A tryptophan set between two leucines is the most distinctive residue of this site on a bacterial DUF2203 family protein. Its loop lies alongside helices and strands that mix hydrophobic and charged side chains.

Target: MPRDALRWTIETAHAMLPEIRTRTAAAVSAAVRTLSERAGAEDSEHAAIDARLRAEIGRWTREMEALGVEVKGLWLVDFDNGSGYFCWKWPEEHLGWYHGYEDGFSGRVPIQ

Starting antibody Fv: VH: EVQLVESGGGLVQPKGSLKLSCAASGFTFSDDTMNWVRQAPGKGLEWVARILSKKDNYVTYYADSVKDRFTISRDDSQSMLYLQMNNLKTEDTAMYYCVRDTDGYWGQGTSVTVSS VL: DIQMTQSPASLSASVGETVTITCRASGNLHLELAWFQQKQGKSPQLLVYNVVLLADGVPSRFSGSGSGTQYSLKINSLQPEDFGSYYCQHYAEDSRTFGGGTKLEIK

This is the structural model for those sequences.
Amino acid sequence: MPRDALRWTIETAHAMLPEIRTRTAAAVSAAVRTLSERAGAEDSEHAAIDARLRAEIGRWTREMEALGVEVKGLWLVDFDNGSGYFCWKWPEEHLGWYHGYEDGFSGRVPIQ
Amino acid sequence: EVQLVESGGGLVQPKGSLKLSCAASGFTFSDDTMNWVRQAPGKGLEWVARILSKKDNYVTYYADSVKDRFTISRDDSQSMLYLQMNNLKTEDTAMYYCVRDTDGYWGQGTSVTVSS
Amino acid sequence: DIQMTQSPASLSASVGETVTITCRASGNLHLELAWFQQKQGKSPQLLVYNVVLLADGVPSRFSGSGSGTQYSLKINSLQPEDFGSYYCQHYAEDSRTFGGGTKLEIK
């Protein structure tokens, strides 16, 4: 990895958000389907289904990291802009939140 | 093998102070988010405080019941987690557990009794 | 913060029975829910994370389910070692809030 992390501007983060939303929506849908299948499955099938869920979450995490955003929790990503983070969590439609490096998710404020 | 060992508990008077420690071993401590969780005698579990890892700038979070009285901190060079408890109240009496966030691994706890 | 309401507060059951414990969250957890078991005199242990995923070494008679704001832990064919207290916990926000707990006692 480069020594410096990718730095996002509000413009580049807005441009990337549709890709992040599309991939996250797909991952959420896959996870929901996997949970639904599990609810109807026999106990002997649970281990295989659970391995699939684990893999689906892992794939999403790697895809987000490959796009240059930081995964801060399930369905939660931060765009590092050099002084803090633009913050997005599924199912938010827009990139509407910001927080400083020391504030975290609950301390985020609206962008504009 | 992962170990979390809490210490520093004891008997303390109301409005007193106490500092708890948690010695971590068997993993790369600086990579993990750490928590304190407490359990009053005969009661349920109550999350107390959380401190994020180095990559997340050691951001801290507190339960409302302890905010402004307790301070969570860590020393990654010594693999230590701390909880500074000030202005203690009788309702702070509990077993205090050090907990690793990633997989929910718990230490054995250290007992704090706040009594006059 | 998201509040967790766990029920029942206590439950009596016989070995071999199946029991279900529930948690309701005041907001959508989006799969960020865990279950912990605490046996008498011991530290809690992780049982289930991400709603359904069993922690290492946890028997398959434990099964989590749910989504959104409603979640359950089912224990099939109770064994003597299953008696104790159970707690749900969310990690959907910066806090790590626990449910009030369920004490599972032998009938």

The structures are models, and whether a mutation strengthens, weakens or maintains binding is calculated, not measured. H: and L: mark the binder's heavy and light chains, each numbered sequentially; target residues have no prefix. Each mutant is compared with the parent, the best design so far.

## Mutant 1

The starting design has no reliable pose, so its contacts are unknown. What does L:L31T + L:N50G, in CDR-L1 and CDR-L2, do?

It is predicted to bind worse and is dropped. Its pose is also uncertain, so contacts offer no explanation.

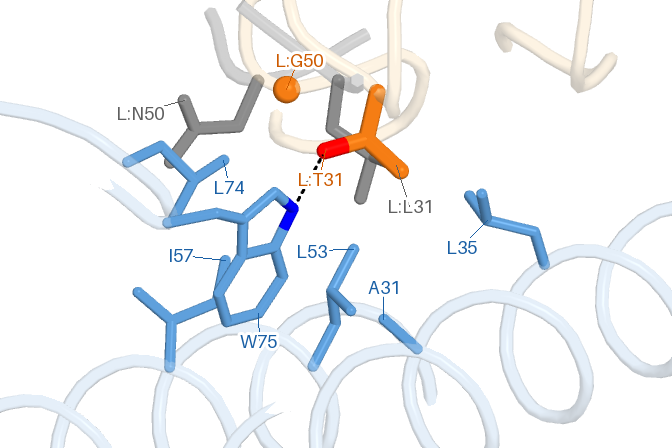
L:L31T + L:N50G near target L35, L53 and W75, with old side chains gray, new ones orange and the target blue. These views use one predicted model apiece and draw its polar contacts as dashes; only those that persist from model to model count as bonds in the text.

## Mutant 2

Still without known contacts, how does H:N57S + L:A92D, in CDR-H2 and CDR-L3, fare?

Computed binding goes up, making this the parent. A pose emerges in which H:S57 grazes Y101 and E102, while L:D92 has no lasting contact. The small serine may fit that loop better, but either mutation could be responsible.

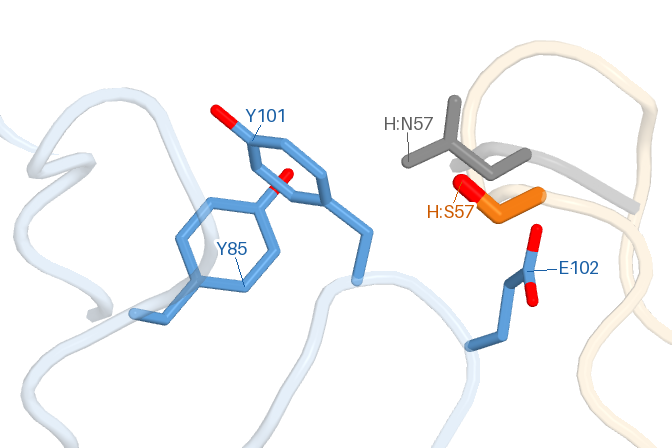
H:N57S near target Y85, Y101 and E102.

## Mutant 3

L:V52 in CDR-L2 rests against L35 and R38, and L:D94 in CDR-L3 against S106. What follows from L:V52L + L:D94T?

The pair is predicted to be highly advantageous and is kept. Leucine reaches further, to D50 and L53, and threonine adds F105. L:L31 trades W75 for A31 and L53, while L:V51 meets L35. Broader nonpolar packing probably explains the gain.

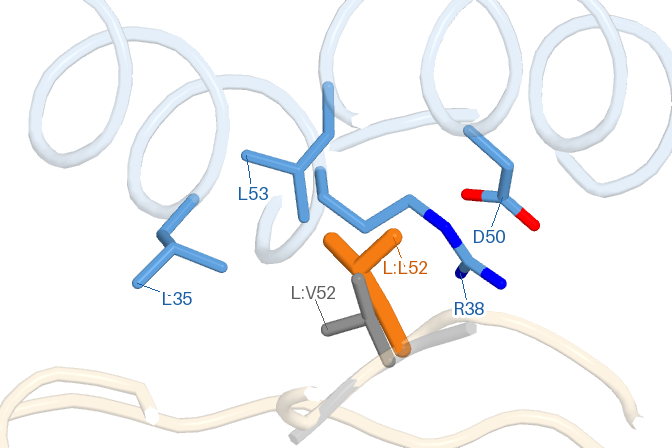
L:V52L among target L35, R38, D50 and L53.

## Mutant 4

H:K55 in CDR-H2 has a backbone hydrogen bond with R3, and L:L53 in CDR-L2 lies against D50, L53 and R54. How does H:K55R + L:L53F compare?

It is predicted to bind much worse and has no dependable pose. A rigid ring may fit this helix less well than leucine, though the arginine could also contribute.

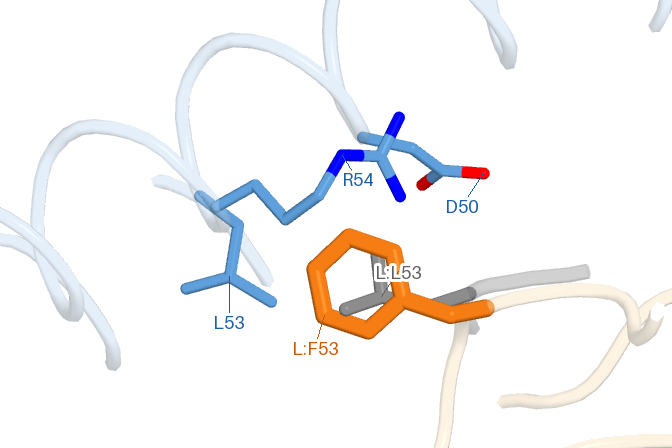
L:L53F beside target D50, L53 and R54.

## Mutant 5

L:N50 brushes L53, I57 and L74, while L:L52 contacts L35, R38, D50 and L53. What happens with L:N50D + L:L52Y?

Computed binding falls sharply, and the pose becomes uncertain. Aspartate would put charge beside hydrophobic residues, and tyrosine may be too large for the space between the helices.

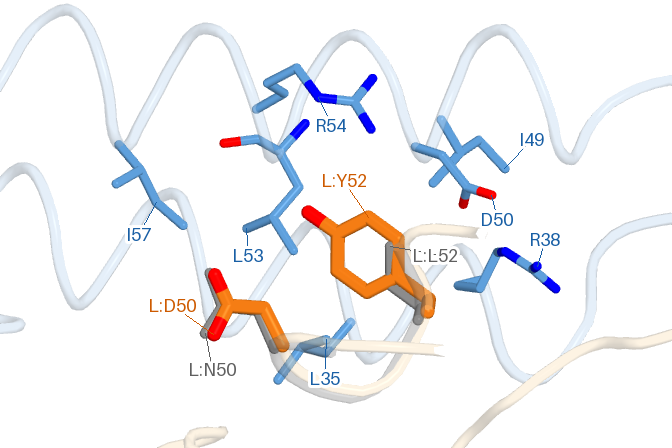
L:N50D + L:L52Y overlaid on the parent's pose, near target L35, R38, L53 and I57.

## Mutant 6

L:L31 sits against A31, L35 and L53. L:E93 in CDR-L3 touches L76 and F105 and forms a salt bridge with K89. What is the effect of L:L31F + L:E93W?

The mutant is far inferior by the score and cannot be placed reliably. Tryptophan cannot form the salt bridge, and either ring may crowd the interface.

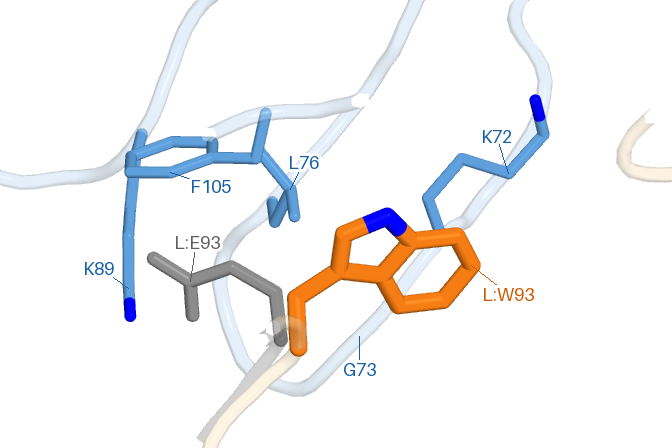
L:E93W overlaid on the parent's pose, near target L76, K89 and F105.

## Mutant 7

L:E32 in CDR-L1 contacts L74 and also pairs with K89, while L:L52 spans L35, R38, D50 and L53. Where does shortening both, with L:E32D + L:L52V, lead?

The change is predicted to be very damaging. Aspartate loses the salt bridge and only grazes L74, and valine gives up D50 and L53. L:L31 also slips off A31 and L53. The chemistry is similar, so lost reach is the likely cause.

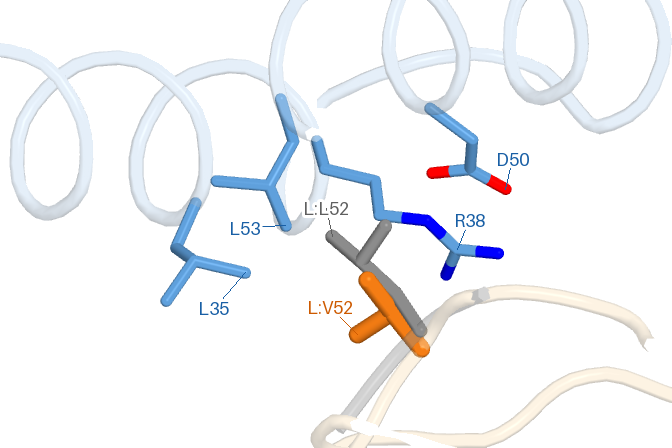
L:L52V with target L35, R38, D50 and L53.

## Mutant 8

L:E32I + L:L53N replaces the glutamate at L74 and K89 and the leucine at D50, L53 and R54. How does it do?

Computed binding drops steeply, with no trustworthy pose. Isoleucine cannot pair with K89, and polar asparagine probably covers the helix less well than leucine.

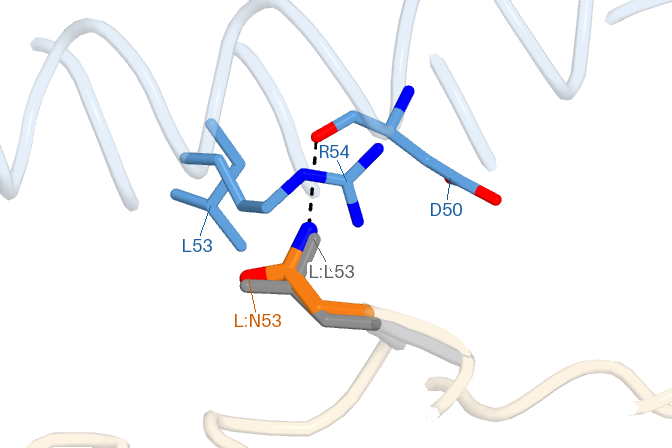
L:L53N next to target D50, L53 and R54.

## Mutant 9

L:L54 in CDR-L2 just reaches R54, and L:E32 holds L74 and K89. What comes of L:E32A + L:L54E?

This mutant is predicted to bind far worse. Alanine loses the salt bridge and most of its contact with L74, while the new glutamate lands near D50, where like charges may repel. L:H30 gains a backbone hydrogen bond with W75, apparently too little to compensate.

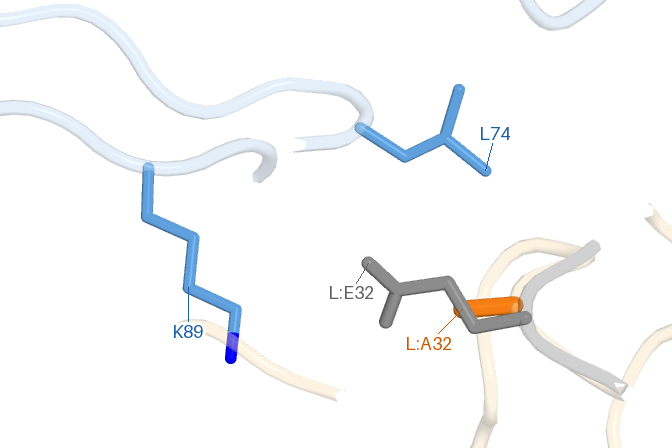
L:E32A near target L74 and K89.

## Mutant 10

Framework residue L:Y49 hydrogen-bonds to R54, and L:E32 pairs with K89. What does L:E32R + L:Y49A bring?

It is much inferior by the score, and its pose is unresolved. Arginine would face a like charge in K89. Alanine removes both the hydrogen bond and the ring, but its share of the loss is unknown.

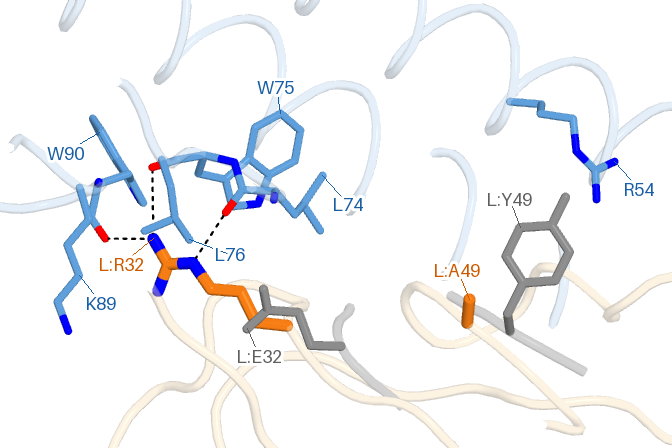
L:E32R + L:Y49A near target R54, L74 and K89.

## Mutant 11

H:V59 in CDR-H2 leans on E102 and G104, and L:T94 on F105 and S106. How does the interface respond to H:V59A + L:T94N?

Computed binding goes down substantially, leaving no reliable pose. Both mutations remove a β-branched side chain, which may loosen packing along this target loop.

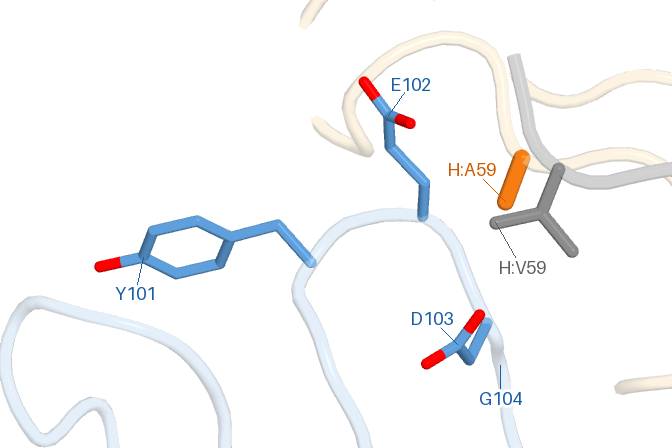
H:V59A beside target Y101, E102, D103 and G104.

## Mutant 12

L:L52 and L:L53 together cover L35, R38, D50, L53 and R54. What does L:L52D + L:L53V do there?

The pair is predicted to be severely damaging, and the pose is in doubt. Aspartate might pair with R38, but would also sit near D50 and two target leucines. Valine probably offers too little reach.

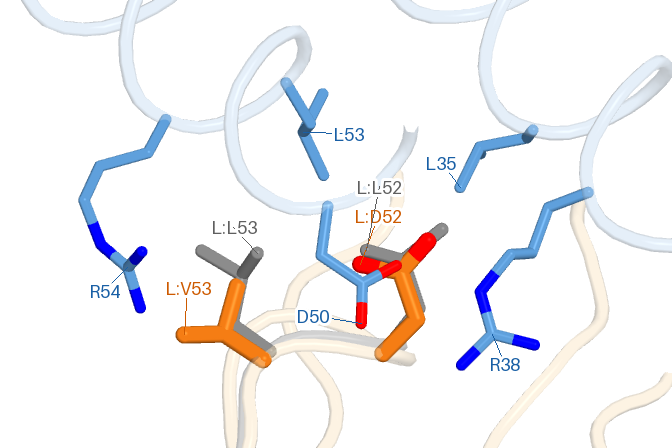
L:L52D + L:L53V overlaid on the parent's pose, with target L35, R38, D50, L53 and R54.

## Mutant 13

H:S57 now rests on Y101 and E102, and L:E93 on L76, K89 and F105. What is the result of H:S57G + L:E93G?

The mutant is predicted to bind much worse, and no clear pose emerges. Glycine removes the packing at both positions and a salt bridge to K89, and may make the loops more flexible.

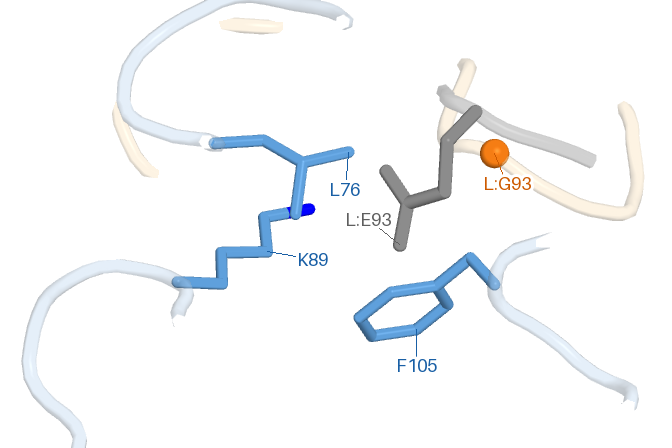
L:E93G near target L76, K89 and F105.

## Mutant 14

H:S57 touches Y101 and E102, whereas L:D92 has no persistent target contact. What happens when H:S57N + L:D92A restores the starting residues?

Computed binding falls a long way, and the pose is again uncertain. This agrees with mutant 2, though it still cannot separate the serine from the aspartate.

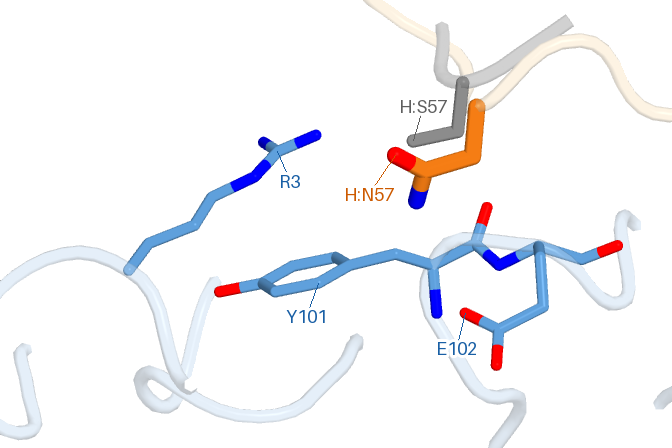
H:S57N overlaid on the parent's pose, near target R3, Y101 and E102.

## Mutant 15

L:H30 in CDR-L1 skims L74, W75 and W90, and L:Y49 hydrogen-bonds to R54. How does L:H30I + L:Y49V fare?

It is far superior by the score and becomes the parent. Isoleucine settles against V28 and W75, and L:L31 gains I57 and W75. Valine makes no steady contact, L:L52 leaves D50, and L:E32 loses both L74 and its salt bridge. Better hydrophobic packing plausibly outweighs these losses, so neither that bridge nor the tyrosine's hydrogen bond appears essential.

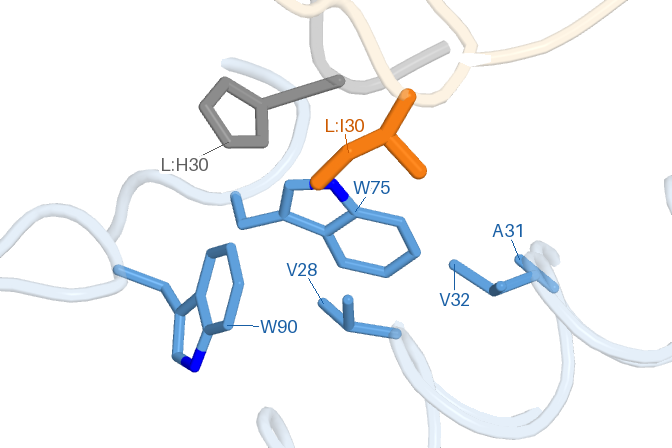
L:H30I among target V28, A31, V32, W75 and W90.

## Mutant 16

In this parent, H:S57 contacts Y101 and E102, and L:L52 contacts L35, R38 and L53. What does H:S57G + L:L52V do?

It is predicted to bind considerably worse. Glycine only brushes the loop, and valine exchanges L53 for D50. L:L31 loses A31, L:N50 loses I57 and L:S67 loses L35, suggesting looser hydrophobic packing overall.

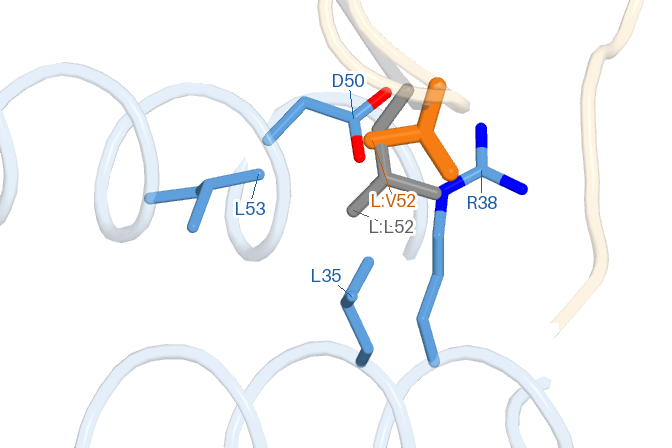
L:L52V beside target L35, R38, D50 and L53.

## The overall design

Mutant 15 is the best design, carrying H:N57S + L:H30I + L:Y49V + L:V52L + L:A92D + L:D94T. It is predicted to bind far better than the start, with a confidently modelled interface.

Final sequence: VH: EVQLVESGGGLVQPKGSLKLSCAASGFTFSDDTMNWVRQAPGKGLEWVARILSKKDSYVTYYADSVKDRFTISRDDSQSMLYLQMNNLKTEDTAMYYCVRDTDGYWGQGTSVTVSS VL: DIQMTQSPASLSASVGETVTITCRASGNLILELAWFQQKQGKSPQLLVVNVLLLADGVPSRFSGSGSGTQYSLKINSLQPEDFGSYYCQHYDETSRTFGGGTKLEIK

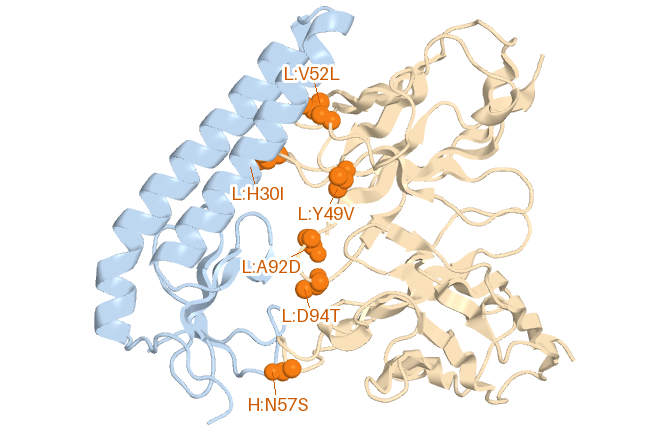
The whole final complex, with the target pale blue, the binder pale orange and side chains that differ from the start as orange spheres.

## What this target wants

Mutations came in pairs, so individual preferences are inferences. The predictions favor medium-sized aliphatic side chains on the hydrophobic surface formed by V28, A31, L35, L53, I57, L74 and W75: isoleucine at L:30 and leucine at L:31, L:52 and L:53. Along the loop from Y101 to S106, they favor compact residues, namely H:S57, H:V59 and L:T94. L:D92 is worth keeping, although contacts do not explain its role.

Polar contacts surround this core. L:E93 pairs with K89, H:D56 with K72 despite nearby E70, and L:K74 with D43. L:S63 hydrogen-bonds to R38, and H:Y61 to the backbone of F105. Of these binder residues, only L:E93 was varied, and glutamate remains preferred there and at L:32.

The predictions argue against aromatic rings or shorter side chains in place of the core leucines, glycine at H:57 or L:93, acids near D50 and positive charge facing K89.